The binder here covers a mixed stretch of its target: arginines with a glutamate among them, a histidine and tyrosine side by side, and a strand bordered by greasy residues. The target is guanyl-specific ribonuclease Sa3, a bacterial enzyme that cuts RNA, and the binder is a nanobody. Every structure and every outcome below is inferred by a structure prediction model, not measured at a bench.

Target, ribonuclease Sa3: MGTVRESRLPVEARRTLVLIDKGGPFPYAKDGVVFGNFEGHLPKHRRGYYHEYTVSTPGSHDRGARRMVTGQGGEIYYTDDHYNSFRAVLR

Starting nanobody: QVQLVESGGGLVQAGGSLRLSCGASGTIGDIDEMGWYRQASGKQRELVASIFSGGSTRYADSVKGRFTISRDNAKNTVYLQMNSLKPEDTAVYYCKAHVLFPRESNAYWGQGTQVTVSS

The predicted pose of the binder on its target:
């Protein structure tokens, strides 16, 4: 799995991290739901370990393809292709 | 759970057209994205086209202008219109849906449908 420094993330992704750190409020109704990791792109853990959040896409009328996924161990992952690949976020 | 059933694959001559359908059934949450991936023999599975609940679409560069994805939200069905088919489009085409349940999200895949484009 590739990596990306937090400072290299799009501004919208960094804003989502701020909201995650604060515990919200989140702009999308499904922000904070469990991410099931059924495809196994992330390390295997029990259901409930991962949560997902929307990273807004400028100009989009919907949630778009960009997401932040957090793990209970403090892991942070970023996808811009709607869960098909992830990069670990280095803070 | 969610089940995805693909249909519409088959054998077609180069330059021809096919329309794929994928219907989602079972206890269904909100479908955030539905789309098509393909895997040619000996190759990695790749995105072909997908459509989000808000109507935004994504296409692989290799199919832009030839393929069109559309969605019938009332039937939880996605369609892929494939025009100007080339032998390089030969692959197993898989439907994928990303589904949002009240407290969880997951991805689901269909079994695949073969598309073969002869020269």
């Amino acid at each position: 799995m590739g990596t990306v420094r937090e400072s290299r993330l799009p501004v919208e992704a960094r804003r989502t991290l701020v909201l995650i750190d604060k515990g919200g409020p989140f702009p999308y109704a499904k922000d904070g739901v469990v991410f099931g990791n059924f495809e196994g792109h992330l390390p295997k853990h029990r259901r409930g370990y991962y949560h997902e959040y929307t990273v807004s896409t400028p100009g989009s009328h919907d949630r778009g393809a960009r997401r932040m996924v957090t793990g209970q161990g403090g892991e942070i992952y970023y996808t811009d292709d709607h869960y098909n690949s992830f990069r670990a976020v280095l803070r | 759970q969610v089940q995805l059933v693909e249909s519409g694959g088959g054998l077609v001559q180069a330059g021809g057209s096919l329309r794929l359908s994928c219907g989602a059934s079972g206890t269904i949450g909100d479908i955030d994205e539905m789309g098509w991936y393909r895997q040619a023999s000996g190759k990695q599975r790749e995105l072909v086209a997908s459509i989000f609940s808000g109507g935004s679409t994504r296409y692989a560069d290799s199919v832009k202008g030839r393929f069109t994805i559309s969605r019938d939200n009332a039937k939880n069905t996605v369609y892929l219109q494939m025009n100007s088919l080339k032998p390089e489009d030969t692959a197993v085409y898989y439907c994928k849906a990303h589904v949002l349940f009240p407290r969880e999200s997951n991805a689901y895949w269909g079994q695949g449908t073969q598309v073969t484009v002869s020269s």

Residues are numbered straight along each chain, not by an antibody scheme. At the start, the binder's D32 pairs with the target's R63 and R67, its F52 covers G64, A65 and H82, and its third loop (CDR3, roughly residues 96 to 108) runs along the target's V34. That is the first working design.

## S105->R, N106->R, A107->P

If CDR3 takes these three swaps, does the mutant lose grip on the target? In the starting design, S105 hydrogen-bonds to the target's E52 and pairs backbone to backbone with V34 and G36. N106 packs on F38, and A107 on E39.

No, its predicted grip tightens, and this mutant becomes the working design. R105 now forms a salt bridge with E52 and reaches Y83, while R106 and P107 both rest on F38. A positive side chain beside E52 probably helps, though R105 also sits near the like-charged R63 and R67, and the three swaps can't be separated.

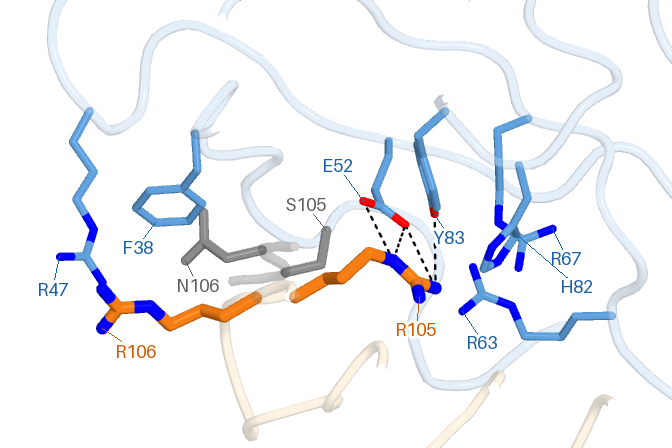
Swaps S105->R and N106->R near the target's F38, R47, E52, R63, R67, H82 and Y83, with the old side chains in gray, the new ones in orange and the target in blue. Each close-up shows one of several predicted models, with close polar atoms joined by dashes; the description keeps to bonds found in a majority of the models.

## D32->E, E33->S

Hey, trading D32 for glutamate and E33 for serine in CDR1: good idea or bad idea for binding? D32 holds salt bridges with the target's R63 and R67 and a hydrogen bond to H82. E33 bonds to H82 and packs against it.

Good idea: predicted affinity rises, and both swaps are carried forward. E32 keeps the two salt bridges, as its unchanged negative charge would suggest. S33 only grazes H82, and R58 loses its hydrogen bond to the backbone of D81, so the contacts don't really explain the gain.

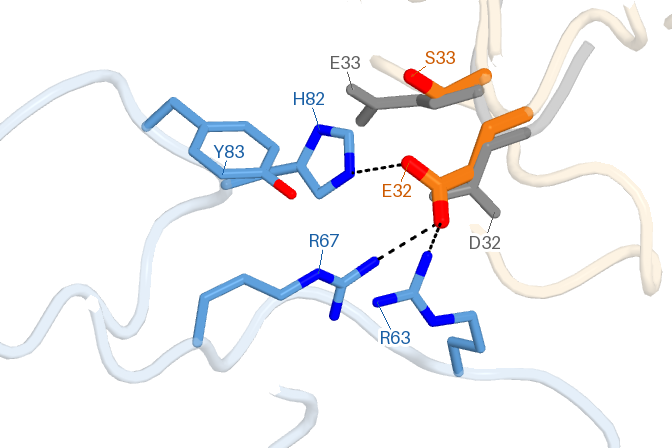
Swaps D32->E and E33->S beside the target's R63, R67, H82 and Y83.

## E32->W, S33->Q

Does putting tryptophan at 32 and glutamine at 33 hurt the binder's binding? In the working design, E32 bridges the target's R63 and R67, and S33 lightly brushes H82.

Yes, badly, by the model's reckoning, and the working design stays put. The model finds no placement it trusts for this mutant, so there are no new contacts to read. One likely factor is charge: tryptophan has none to offer two arginines.

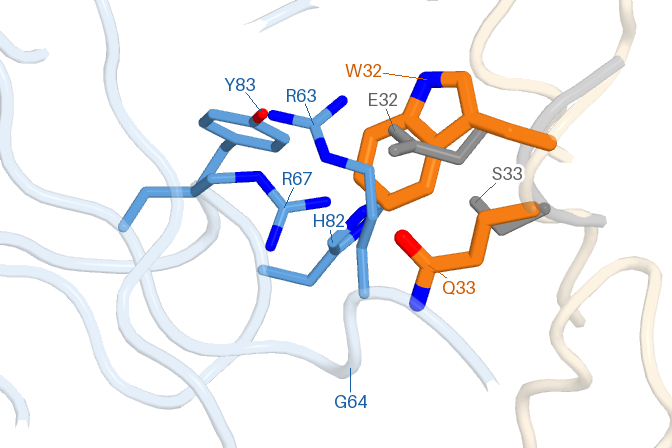
Swaps E32->W and S33->Q, laid onto the earlier design's pose, near the target's R63, G64, R67, H82 and Y83.

## S56->K, H98->N, P107->I

What does this trio do to the binder's affinity for the target? S56, in CDR2, hydrogen-bonds to the target's D62 through both backbone and side chain. H98 packs on H82 and Y83, and P107 on F38 and E39.

It lowers predicted affinity by a wide margin, so none of the three is kept. The pose can't be trusted, and no single swap can be blamed. Asparagine does lack the aromatic ring that H98 lays against H82 and Y83, which may be part of the loss.

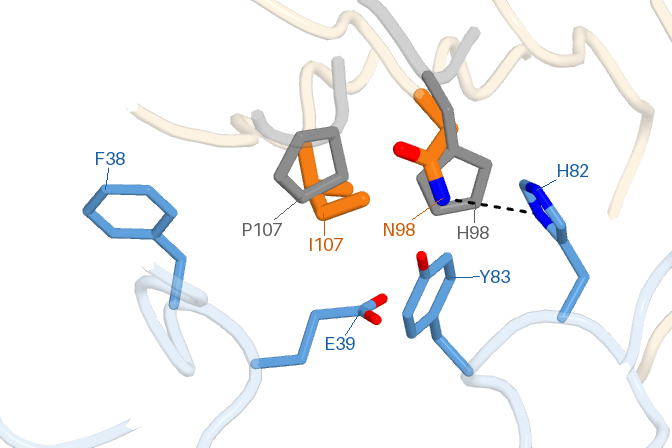
Swaps H98->N and P107->I near the target's F38, E39, H82 and Y83.

## E104->G, R105->Y

Judge the mutant with glycine at 104 and tyrosine at 105: does binding to the target drop? E104 packs on the target's V34 and F38. R105 pairs with E52 and also contacts Y83.

Yes, the predicted drop is large, and the working design is unchanged. The model can't settle on how this mutant sits. Glycine has no side chain to lay over V34 and F38, which plausibly contributes, but the effect of tyrosine isn't isolated.

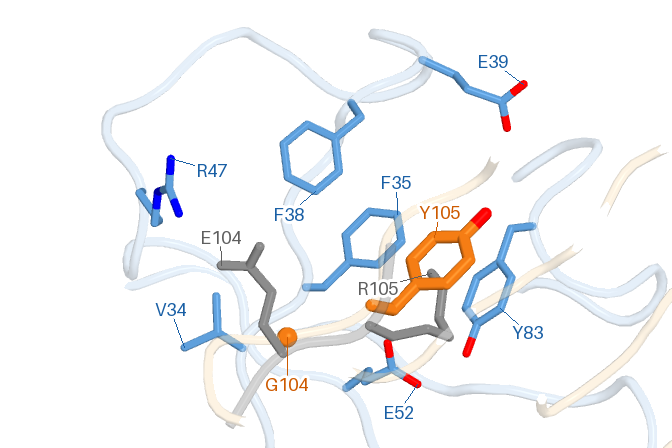
Swaps E104->G and R105->Y near the target's V34, F35, F38, E39, R47, E52 and Y83.

## F52->G, R105->D

If F52 became glycine and R105 aspartate, would the mutant lose its hold on the target? F52 is the large CDR2 ring over the target's G64, A65 and H82, and R105 is the partner of E52 and Y83.

Yes, its predicted hold loosens, and the working design carries on without these swaps. G52 barely meets D62. D105 keeps a hydrogen bond to Y83 and pairs by backbone with V34, but now sits near E52. Lost ring coverage and negative facing negative both fit the result.

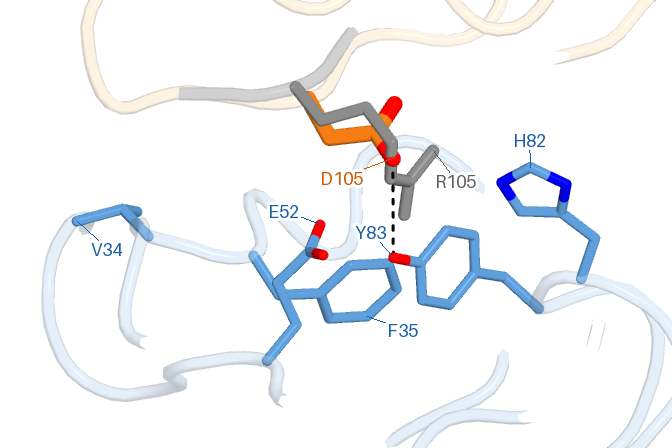
Swap R105->D near the target's V34, F35, E52, H82 and Y83.

## L100->I, P102->Q

Hey, isoleucine at 100 and glutamine at 102: good idea or bad idea for binding? L100 packs on the target's K30, while P102 hardly makes contact with K30 and V33.

Good idea: predicted affinity rises sharply, and the mutant becomes the working design. I100 covers V33 as well as K30, and Q102 has no lasting contact. Nearby, the binder's D30 forms a salt bridge with the target's K30, and R103 hydrogen-bonds to the backbone of A29. Greasy I100 against V33 is a sensible match, but the two swaps came together.

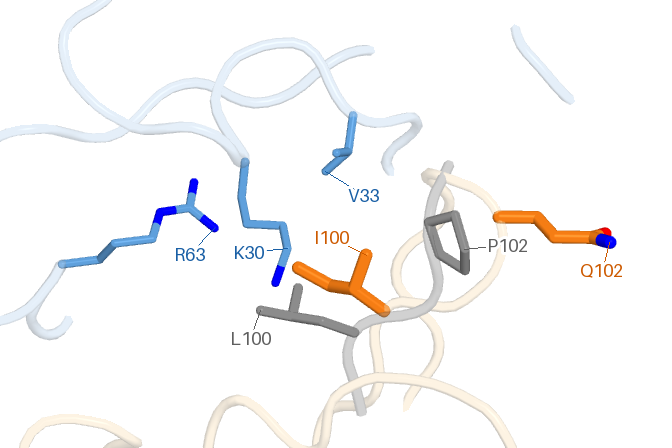
Swaps L100->I and P102->Q near the target's K30, V33 and R63.

## F52->H, G55->T

Does a histidine at 52 with a threonine at 55 hurt the binder's binding? F52 covers the target's G64, A65 and H82, and G55 makes a backbone hydrogen bond to D62.

Yes, the model expects weaker binding, and the swaps are dropped. H52 bonds to H82 and packs on it but lets go of G64 and A65, and T55 barely touches D62. Histidine is smaller and more polar than phenylalanine, which may explain the thinner coverage.

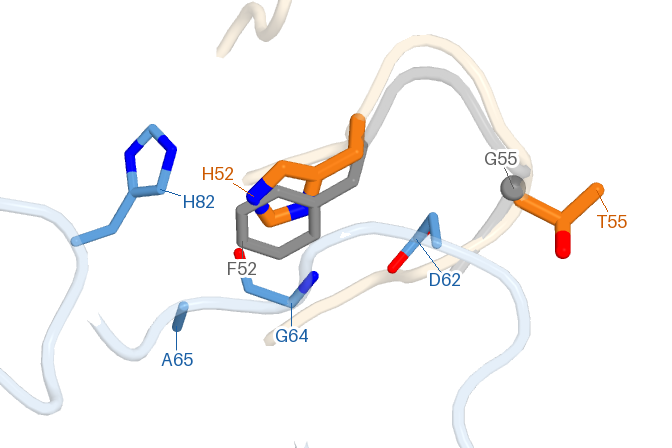
Swaps F52->H and G55->T near the target's D62, G64, A65 and H82.

## S53->Y, E104->D, R105->G

What do these three swaps do to the binder's affinity for the target? S53 only skims the target's D62. E104 packs on V34, F38 and R47 and forms a salt bridge with R47. R105 pairs with E52, touches Y83 and bonds by backbone to V34.

They lower predicted affinity a great deal, and the working design stands. Y53 finds no stable partner, D104 keeps R47 but loses F38, and G105 retains only the backbone link. The missing side chain at 105 probably matters, though it can't be singled out.

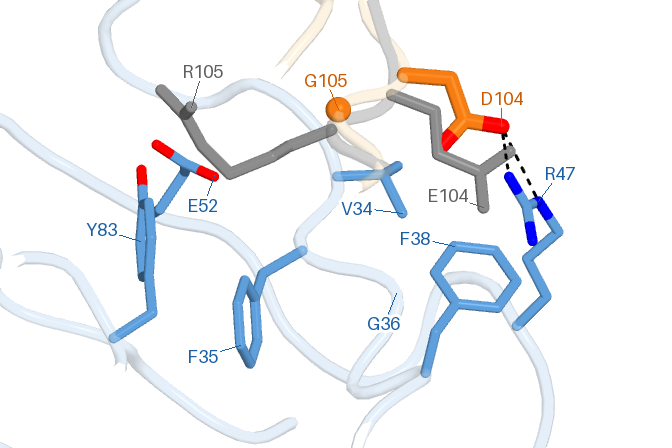
Swaps E104->D and R105->G near the target's V34, F35, G36, F38, R47, E52 and Y83.

## K96->N, R103->Q

Judge the mutant that replaces K96 with asparagine and R103 with glutamine: does binding drop? K96 forms a salt bridge with the target's E39. R103 hydrogen-bonds to the backbones of A29 and D31, packs on V33 and pairs by backbone with V34.

Yes, predicted binding drops, and both old residues stay. N96 has no steady contact, and Q103 keeps only the backbone pairing. Uncharged asparagine can't form a salt bridge with E39, a likely part of the cost.

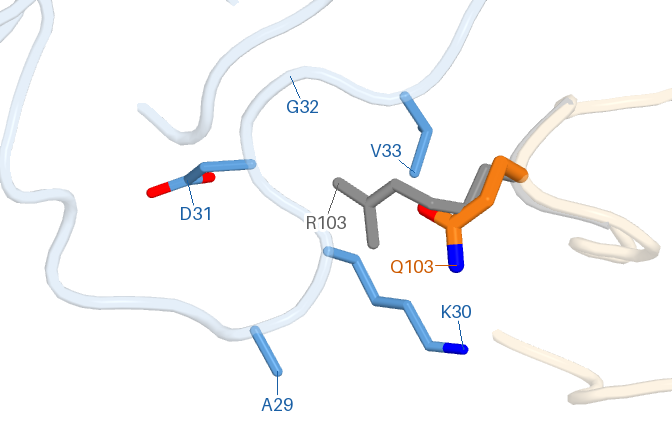
Swap R103->Q near the target's A29, K30, D31, G32 and V33.

## G54->L, E104->R, R105->L

With these three swaps made, would the mutant lose grip on the target? G54 offers a backbone hydrogen bond to the target's D62, E104 pairs with R47, and R105 with E52.

No, its predicted grip stays about the same, so the working design isn't replaced. L54 adds packing on H61 and D62. R104 still covers V34, F38 and R47 despite the like charge on R47, and L105 packs on F35, E52 and Y83. Greasy packing may be making up for the lost salt bridges.

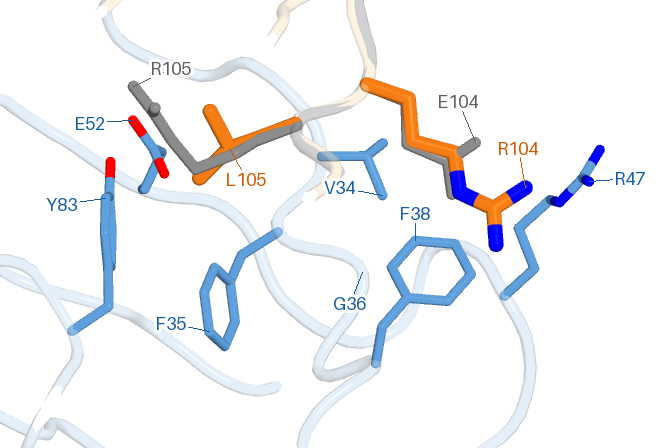
Swaps E104->R and R105->L near the target's V34, F35, G36, F38, R47, E52 and Y83.

## S33->T, R106->P

Hey, threonine at 33 and proline at 106: good idea or bad idea for binding? In the working design S33 hydrogen-bonds to the target's H82 and packs on it, and R106 packs on F38.

Bad idea; predicted binding falls steeply, and neither swap is kept. The model offers no dependable pose. Proline is much smaller than arginine and may cover F38 poorly, but this mutant alone can't say which swap does the harm.

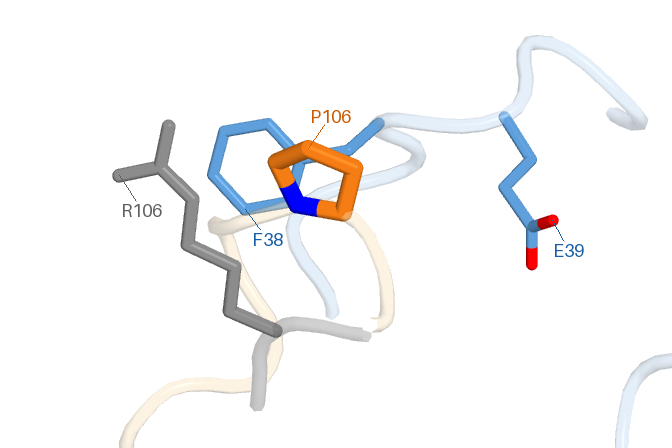
Swap R106->P, laid onto the earlier design's pose, near the target's F38 and E39.

## I100->R, R103->K, R105->F

Does this CDR3 trio hurt the binder's binding? I100 packs on the target's K30 and V33, R103 holds the backbones of A29 and D31, and R105 pairs with E52.

Yes, severely, according to the model, and the working design remains. R100 and K103 make only glancing contact, and F105 packs on K30 instead of meeting E52 and Y83. Arginine at 100 puts positive charge near the positive K30, a plausible contributor.

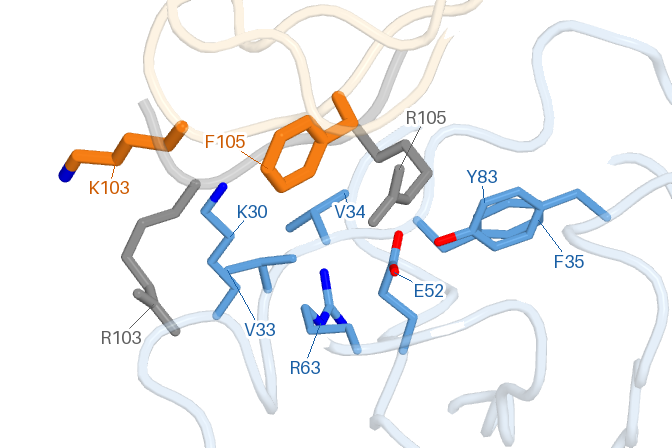
Swaps R103->K and R105->F near the target's K30, V33, V34, F35, E52, R63 and Y83.

## S33->T, R105->H

What does pairing threonine at 33 with histidine at 105 do to the binder's affinity? S33 bonds to and packs on the target's H82, while R105 bridges E52 and touches Y83.

Nothing meaningful; predicted affinity holds steady, and the working design is kept. T33 preserves both contacts with H82. H105 hydrogen-bonds to E52 and packs on F35, E52 and Y83, though G54 and G55 lose their backbone bonds to D62. Histidine, polar and aromatic, seems able to serve both E52 and Y83.

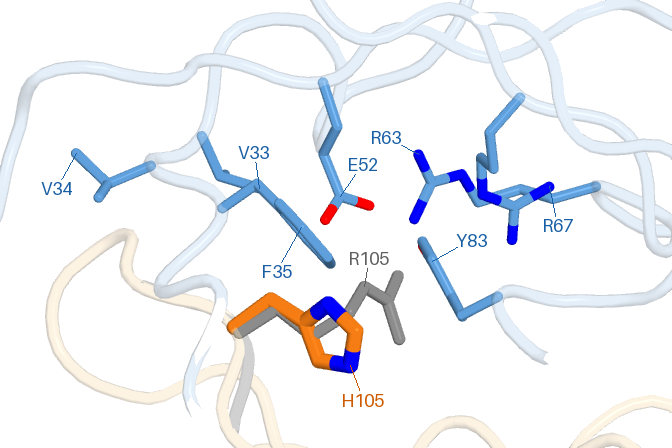
Swap R105->H near the target's V33, V34, F35, E52, R63, R67 and Y83.

## F52->N, R103->E, R106->V

Judge the mutant with asparagine at 52, glutamate at 103 and valine at 106: does binding to the target drop? F52 covers G64, A65 and H82, R103 holds the backbones of A29 and D31, and R106 packs on F38.

Yes, the predicted drop is large, and the working design holds its place. No reliable pose emerges. Small, polar asparagine is a poor stand-in for F52's ring, but the other two swaps may matter as much.

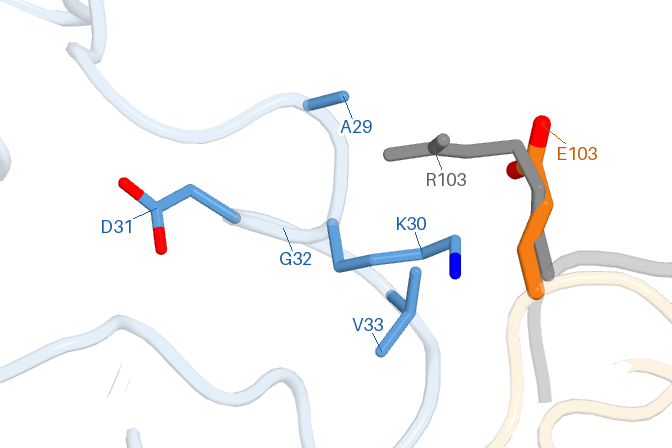
Swap R103->E, laid onto the earlier design's pose, near the target's A29, K30, D31, G32 and V33.

## I100->W, R103->L

If tryptophan replaced I100 and leucine replaced R103, would the mutant lose grip on the target? I100 packs on K30 and V33. R103 bonds to the backbones of A29 and D31, packs on V33 and pairs by backbone with V34.

Yes, its predicted grip loosens, and the swaps are set aside. W100 covers the same two residues, but L103 keeps only V33, and the salt bridge between the binder's D30 and the target's K30 disappears. Leucine's side chain can't hydrogen-bond, which fits the loss around 103.

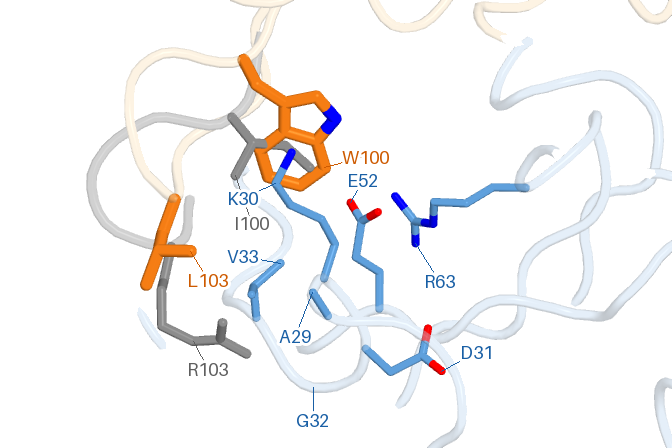
Swaps I100->W and R103->L near the target's A29, K30, D31, G32, V33, E52 and R63.

## G55->I, E104->D

Hey, isoleucine at 55 and aspartate at 104: good idea or bad idea for binding? G55 gives D62 a backbone hydrogen bond, and E104 packs on V34, F38 and R47 while pairing with R47.

Bad idea; predicted binding drops, and the working design is unchanged. I55 barely reaches D62. D104 keeps its salt bridge with R47 and its packing on V34 but loses F38, probably because aspartate is shorter.

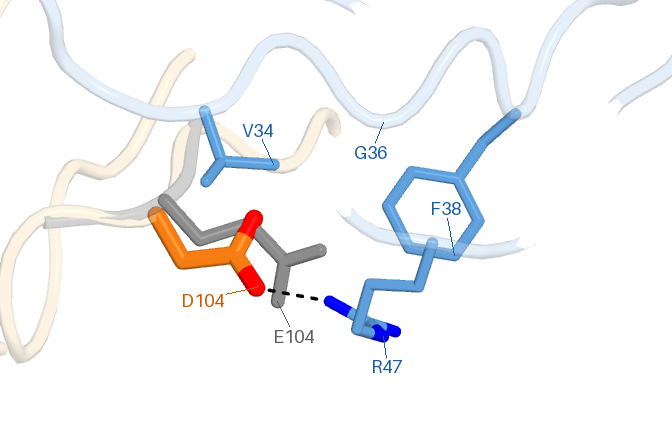
Swap E104->D near the target's V34, G36, F38 and R47.

## What this surface wants

The best design overall is the mutant with I100 and Q102, built on the earlier CDR3 and CDR1 swaps. It is predicted to bind far better than the start.

Best design: QVQLVESGGGLVQAGGSLRLSCGASGTIGDIESMGWYRQASGKQRELVASIFSGGSTRYADSVKGRFTISRDNAKNTVYLQMNSLKPEDTAVYYCKAHVIFQRERRPYWGQGTQVTVSS

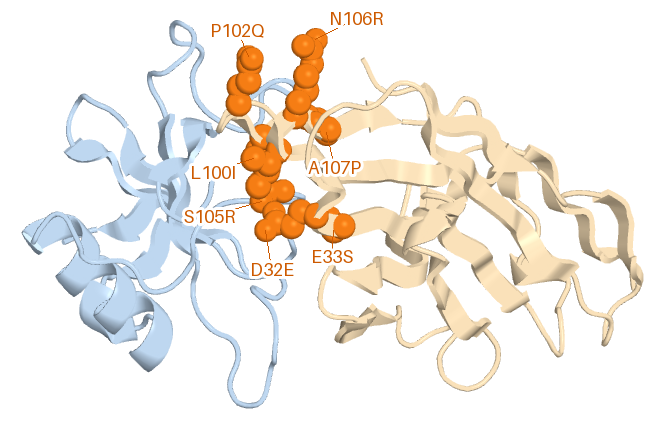
The whole complex, with the target in pale blue, the binder in pale orange and the side chains that differ from the start as orange spheres.

In CDR1, the predictions favor a negative residue at 32, facing the target's R63 and R67, and a small polar one at 33, beside H82. In CDR2, they favor a large aromatic ring at 52: glycine, histidine and asparagine all appear in weaker mutants, though never alone. Glycine at 55 looks worth keeping for its backbone bond to D62.

In CDR3, a positive residue at 96 suits E39, and a greasy one at 100 suits V33 and the aliphatic part of K30. Arginine at 103 looks valuable, since every mutant that replaces it scores worse, always with other swaps present. Position 104 seems to want a long side chain that reaches F38; glycine and aspartate appear only in losing mutants. Position 105 is more forgiving: arginine, leucine and histidine all hold up, while glycine, aspartate, tyrosine and phenylalanine come with losses. At 106, arginine over F38 is the safer choice than proline or valine.

What to avoid, then, is bare glycine where a side chain does the covering, positive charge near K30, and negative charge near E52. Because most swaps were tested in company, these are leanings rather than rules.